# Mutations in a minibinder against the ACT domain protein Acin_1163

A serine stands out on the helix bordering this binding site, offering a polar hydroxyl beside a run of leucine, valine and isoleucine side chains. It belongs to the target, the UPF0735 ACT domain-containing protein Acin_1163 from Bacillota, whose sequence here may be one domain of the protein. All structures and outcomes below are computed predictions rather than measurements.

Target sequence: MTNEKKSEFYLVREEILPEAIKKTIMVKEILKRGKLKTVNEAVAKVGLSRSAYYKYKDYVFPFYDASREKVITISLLLEHKPGVLSSVLNTIAADGGSVITINQCVPLQGVANTTISVETKFLTIDMEALLDKVRLIEGVKRLDVLGQVD

Starting binder, 66 residues: GPLSPEEIRDQARRFLAIVLEDFDDFVENNRRRSGGSDRDRRFSLSVEFAVEDGRLTPSVSFSVVR

Backbone model:
Amino acid sequence: MTNEKKSEFYLVREEILPEAIKKTIMVKEILKRGKLKTVNEAVAKVGLSRSAYYKYKDYVFPFYDASREKVITISLLLEHKPGVLSSVLNTIAADGGSVITINQCVPLQGVANTTISVETKFLTIDMEALLDKVRLIEGVKRLDVLGQVD
Amino acid sequence: GPLSPEEIRDQARRFLAIVLEDFDDFVENNRRRSGGSDRDRRFSLSVEFAVEDGRLTPSVSFSVVR
């Protein structure tokens, strides 16, 4: 038997998390934003030991919940051809999302790295349902939520 | 292989044509969704072409400017 479901994920409200877990998430966010460049600086700022950070960093993640944030950031890998980006925009708009920024870098190979920021206040469906619709659009090769709100 | 100067210009033109169509859609989708309540929204389009060793790397930014 090759059951690989021994590593399950659960959603837990922040208020009941042990402090080491909460601080681990804070360190990950500090390093992601690039304000502090080393693990030592980041763990010192939040008051977490370096060993605790490495113990937990790969097991705990900030949950991105569209109902708690006005704007999410999505990374897309798109075929760079007419209609693909437009299809993404139209799909998001049809369900109440508002795209407020688009950044694309297009290498010569016909695939675009695209980052979009979406206001989610007026979404008429769940964020994951919207993302699943976007993933199914012809020409969308990959979609990752970056979960960034500053 | 490295692109000639003519090929770089041709790729830039084709890229811009796509970008302008996408920008039109970006603007229209923002107008339609807002229901006209933000009548004088400003929109920004920025395009950069980086050319290095015969390679063209386009970058594009669309944004709603308040």

The binder's first helix lies along the target helix that carries this serine, S86, and reaches the neighboring loops and strand. Its second strand pairs with the target through backbone hydrogen bonds to I100, I102, Q104 and V106. Each trial mutates the baseline, meaning the best design so far, and is compared with it.

## Trial 1: F26R and V60N

Binder F26, in the helix, packs against target V99, I100 and I102, while V60, in the second strand, pairs with and rests on target Q104. The predicted effect is negative, and the baseline stays. The variant has no reliable placement on the target. A charged arginine probably suits the hydrophobic patch poorly, although V60N may contribute.

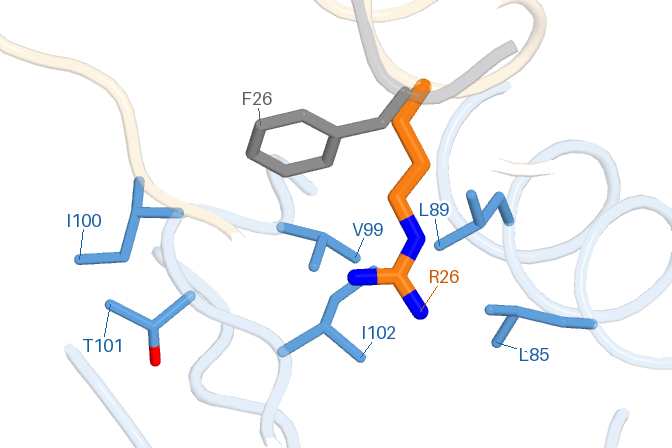
F26R overlaid on the earlier pose, with the old side chain gray, the new one orange and target residues, including V99, I100 and I102, blue. Each close-up shows one of several predicted models, with close polar atoms joined by dashes; the discussion ignores those that don't recur across predictions.

## Trial 2: N29E, N30Q and S63F

In the binder helix, N29 hydrogen-bonds to target N90 and contacts A93, and N30 bonds to the backbone of target V99. Binder S63, in the second strand, grazes target I100 and T101. Predicted affinity is lower, so the mutations are dropped. The modelled pose is too uncertain to show new contacts. Longer side chains at 29 and 30 may misplace their polar groups, but no mutation is isolated.

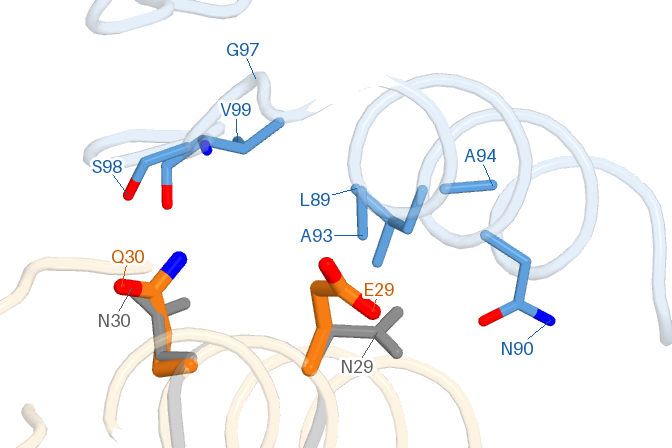
N29E and N30Q overlaid on the earlier pose, near target N90, A93 and V99.

## Trial 3: I18V, F26L and R55K

Binder I18 sits against target loop residues H80 and P82, F26 covers the hydrophobic patch, and R55, in the second strand, brushes target L108. The set is predicted to weaken binding and is discarded. No dependable complex emerges. Both helix mutations keep their hydrophobic character but lose volume, so looser packing is a plausible cause.

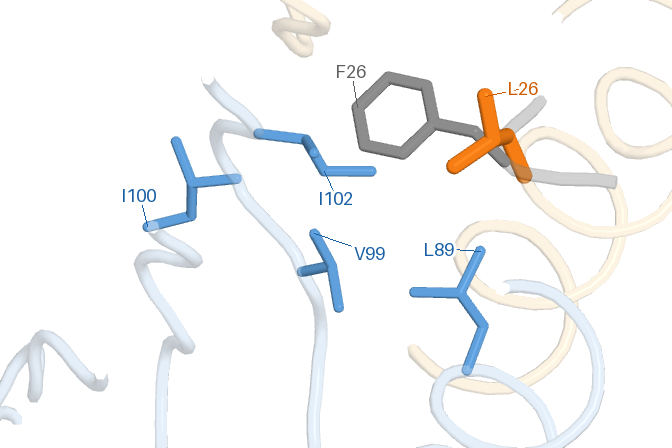
F26L beside target L89, V99, I100 and I102.

## Trial 4: E21A, S46V and V60A

Binder E21, in the helix, lightly touches target P82, and S46, in the first strand, has no lasting target contact. V60 meets target Q104 through both backbone pairing and packing. The combination is predicted to boost binding and becomes the baseline.

A21 now grazes target S86, V46 stays off the interface, and A60 keeps the backbone bond while giving up the packing. These contacts do not explain the gain. Alanine favors helices and valine favors strands, so the binder's own fold may benefit, but the credit cannot be divided.

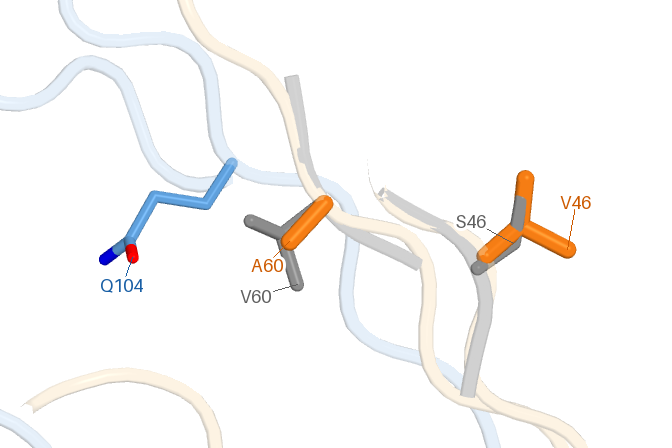
V60A and S46V, with target Q104.

## Trial 5: N30A

Binder N30, late in the helix, hydrogen-bonds to the backbone of target V99. The alanine variant is inferior by the score, and N30 is retained. A30 makes no persistent contact with the target. A methyl group cannot replace the amide's hydrogen bond, so this single mutation suggests that the bond helps fasten the helix to the target strand.

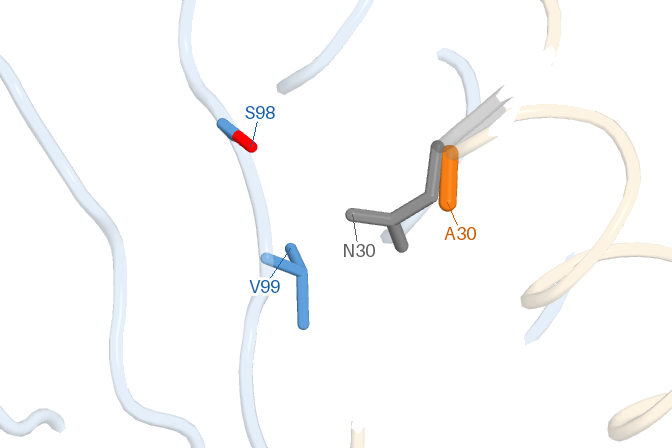
N30A beside target S98 and V99.

## Trial 6: V19A and S63T

Binder V19, in the helix, has marginal contact with target H80 and Q104, as S63 does with target I100 and T101. Predicted affinity is higher, and both mutations are carried forward. A19 has no regular target partner, and T63 skims the same residues as the serine. The contacts offer little explanation. Either mutation may help through local structure, with alanine suiting a helix and β-branched threonine a strand.

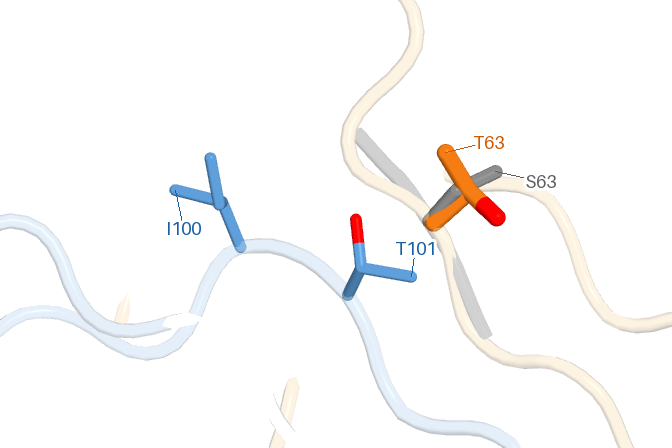
S63T beside target I100 and T101.

## Trial 7: D22S

Binder D22, midway along the helix, lies against target L85 and hydrogen-bonds to S86. The mutation is predicted to diminish binding sharply, and the baseline is unchanged. The binder can no longer be placed with confidence. Serine can also form hydrogen bonds, but it is shorter and uncharged, which suggests that the reach or charge of the carboxylate matters here.

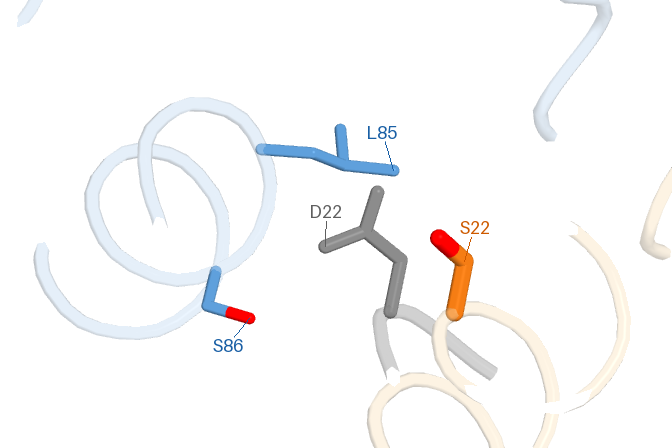
D22S beside target L85 and S86.

## Trial 8: I18N, N30H and P58Y

In the baseline, binder I18 packs against target H80, K81 and P82, and N30 bonds to the target V99 backbone. P58, in the second strand, pairs with and leans on target V106. The predicted effect is strongly negative, and nothing is kept. Without a trustworthy pose, the cause is open: position 18 turns polar, position 30 loses its amide, and position 58 exchanges a compact ring for a bulky one.

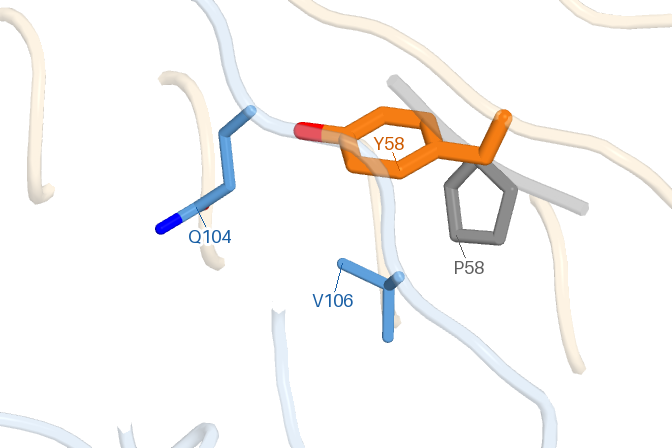
P58Y beside target Q104 and V106.

## Trial 9: N29T, N30M and V64M

Binder N29 engages target N90 and A93, N30 bonds to target V99, and V64, in the second strand, pairs with and packs against target I100. Predicted affinity is far lower, so the baseline stands.

T29 only brushes target L89, N90 and A93. M30 touches V99 without a hydrogen bond, and M64 keeps just the backbone pairing. Elsewhere, binder F26 trades target I100 for L89 and binder F62 gains target L85, while the binder loses the contact of I18 with K81 and the bond from D22 to S86. The helix appears to shift, with new hydrophobic contacts failing to make up for lost hydrogen bonds.

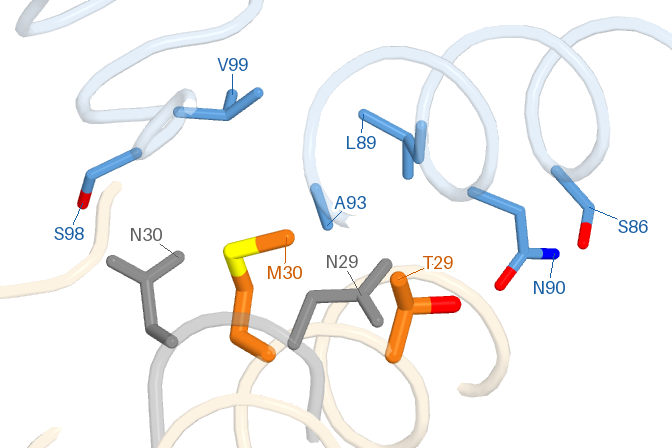
N29T and N30M near target L89, N90, A93 and V99.

## Trial 10: D25T

Binder D25, a helical turn beyond D22, touches and hydrogen-bonds to target S86. Threonine is predicted to strengthen binding and joins the baseline. T25 preserves both interactions and adds packing against target L89, while binder D22 gains a hydrogen bond to the S86 backbone. Threonine probably fits this boundary between polar and hydrophobic surface because it offers a hydroxyl to the serine and a methyl group to the leucine.

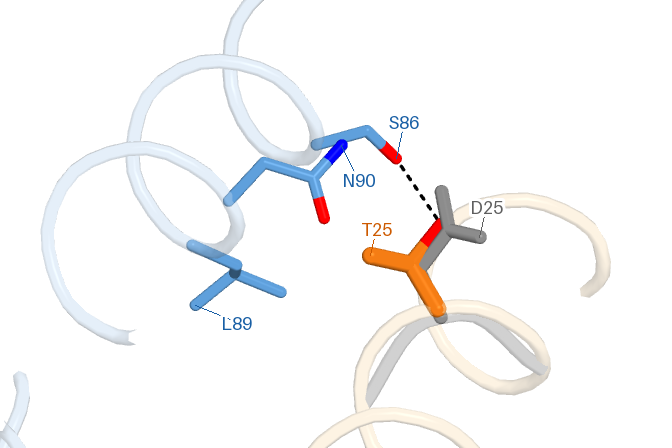
D25T beside target S86, L89 and N90.

## Trial 11: A60Q

Binder A60 meets target Q104 through backbone pairing alone. The variant is inferior by the score, and alanine stays. Q60 retains the pairing and adds a further hydrogen bond and packing with Q104, and binder I18 picks up target H80. The added contacts do not account for the result. Ordering and desolvating a flexible polar side chain may cost more than they return.

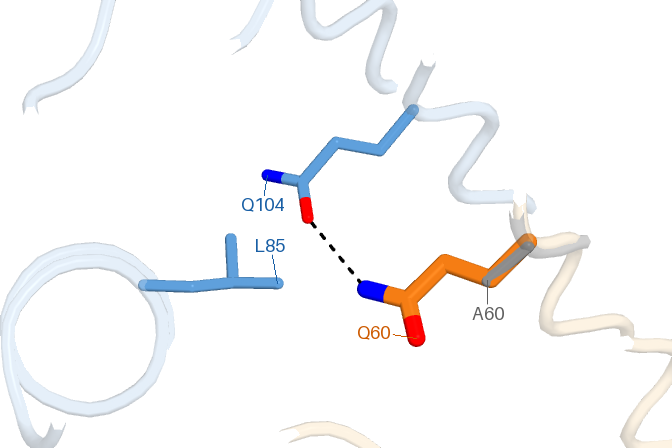
A60Q beside target L85 and Q104.

## Trial 12: D22H, F62L and R66V

Binder D22 contacts target L85 and bonds to the side chain and backbone of S86. F62, in the second strand, pairs with and covers target I102, and the terminal R66 grazes target E119. The set is predicted to weaken binding greatly and is not adopted. Its position on the target is uncertain. Losing D22 is a likely contributor, given trial 7, though the other mutations may add to the damage.

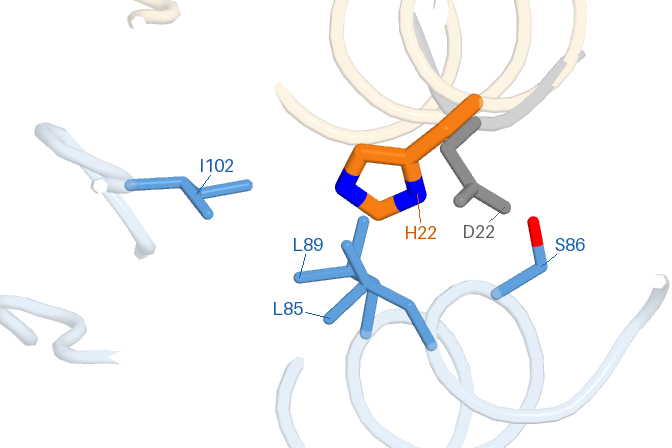
D22H overlaid on the earlier pose, near target L85, S86, L89 and I102.

## Trial 13: Q11E

Binder Q11, early in the helix, makes glancing contact with target loop residue Q109. Predicted affinity is about the same, and the baseline is kept. E11 touches Q109 just as lightly, so the position seems too peripheral for the added charge to matter.

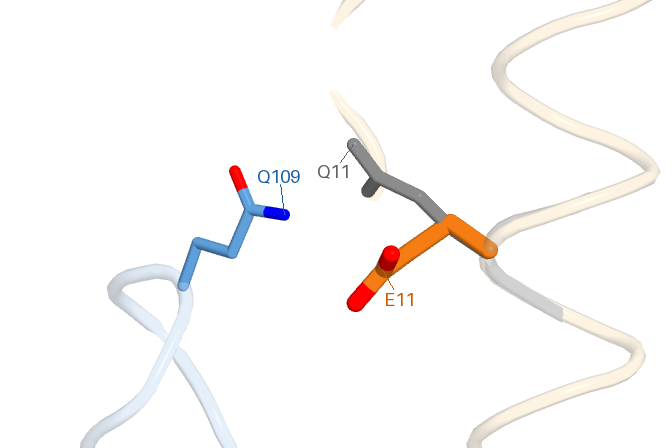
Q11E beside target Q109.

## Trial 14: Q11E, S37D and S44T

Binder Q11 skims target Q109, whereas S37, in a loop, and S44, in the first strand, have no consistent target partners. The predicted effect is neutral, and none is carried forward. E11 still grazes Q109, and D37 and T44 remain off the interface, which probably explains the tolerance.

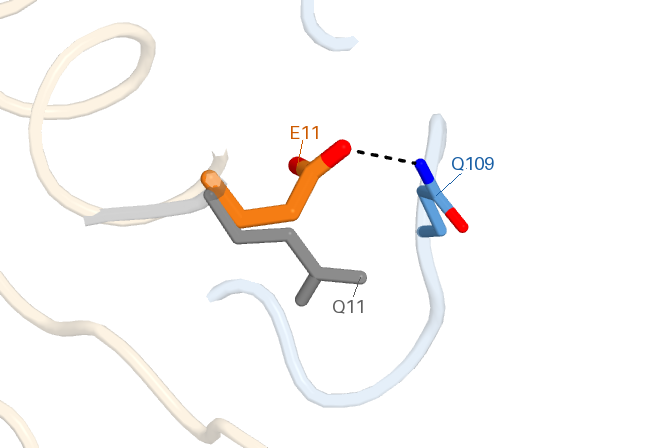
Q11E, from the variant with S37D and S44T, beside target Q109.

## Trial 15: P5D and Q11E

Binder P5, at the start of the helix, lacks stable contact with the target, and Q11 brushes target Q109. The pair is about level by the score, leaving the baseline in place. D5 gains no contact and E11 remains marginal, suggesting that negative charge at this end matters little.

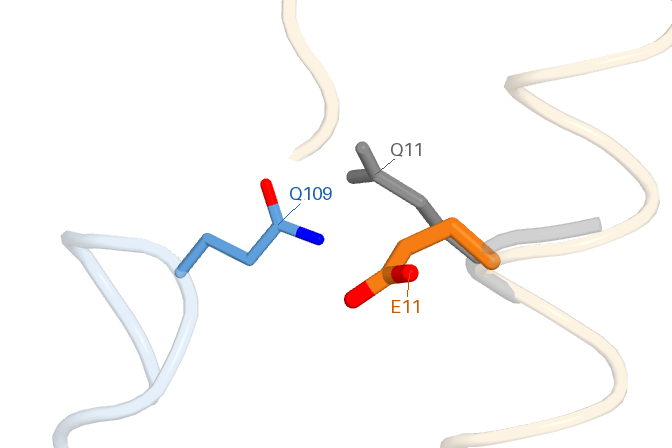
Q11E, from the variant with P5D, beside target Q109.

## Trial 16: R9A

Binder R9 lies in the helix without engaging the target. Predicted binding is essentially unchanged, and arginine stays. A9 also has no steady contact, so the long cationic side chain appears dispensable to the interface.

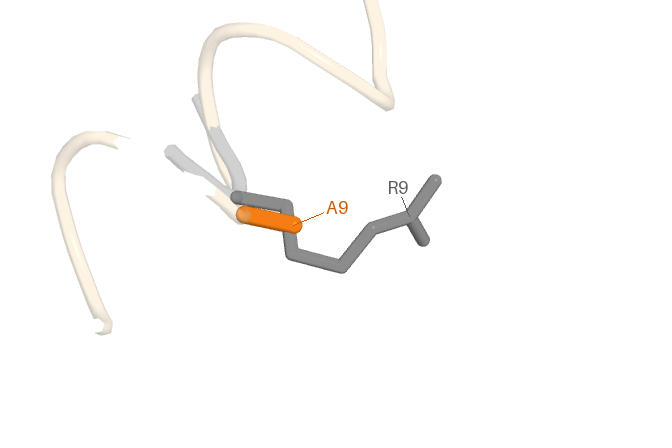
R9A, with no target residue close enough to be drawn.

## Trial 17: S4T, S34A and R39D

Binder loop residues S4 and R39 and helix residue S34 have no sustained contact with the target. The variant is comparable by the score, and the baseline holds. The new residues likewise stay off the interface, which is presumably why even a charge reversal passes with little effect.

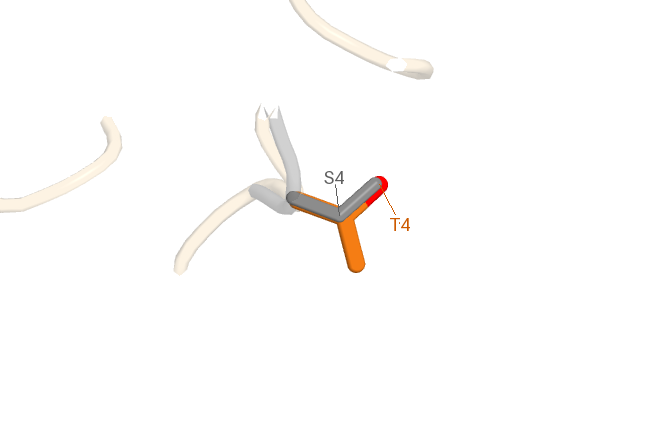
S4T, with the old binder overlaid on the new pose and no target residue close enough to be drawn.

## Trial 18: S37D

Binder S37 occupies a loop outside the interface. The predicted effect is negligible, and serine is retained. D37 finds no lasting target partner, in agreement with trial 14.

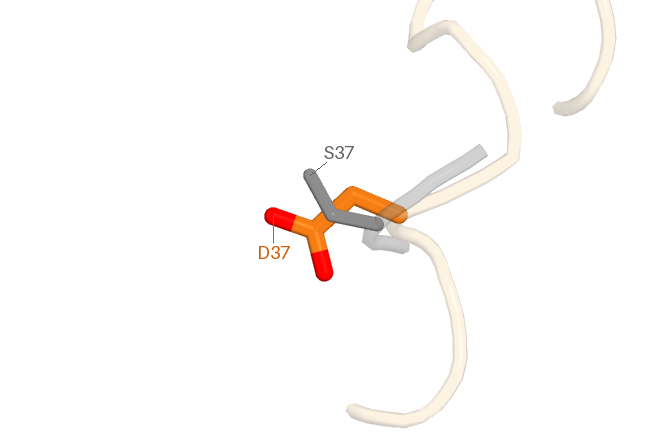
S37D, with no target residue close enough to be drawn.

## The design with V19A, E21A, D25T, S46V, V60A and S63T

The best design is the baseline from trial 10, which also carries the mutations of trials 4 and 6. It is far superior to the starting binder by the score, and its interface is predicted with confidence.

Final sequence: GPLSPEEIRDQARRFLAIALADFDTFVENNRRRSGGSDRDRRFSLVVEFAVEDGRLTPSASFTVVR

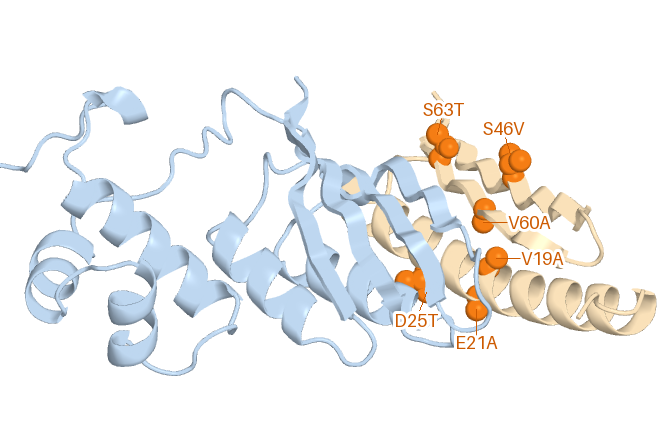
The whole final complex, with the target pale blue, the binder pale orange and the side chains that differ from the start as orange spheres.

## What this target wants from a binder

The predictions favor a helix with precisely placed polar groups. Binder D22 and T25 hydrogen-bond to target S86, with T25 also reaching L89, and binder N30 bonds to the target V99 backbone. Single mutations support each of these choices. Binder N29 against target N90, aromatic F26 on target V99, I100 and I102, and hydrophobic I18 on the target's P82 loop also appear worth keeping, although they are changed only in combinations. Binder F15 covers target H80 and V106 but is untested.

The favored strand pairs its backbone with the target's, placing binder P58, F62 and V64 against target V106, I102 and I100, respectively. A small alanine suffices at 60, where glutamine lowers predicted affinity despite its extra contacts.

The predictions argue against replacing binder D22 or N30 and, less directly, against shrinking the hydrophobic side chains at 18 and 26 or making them polar. They offer little reward for changing charge in the binder's loops or at the start of its helix.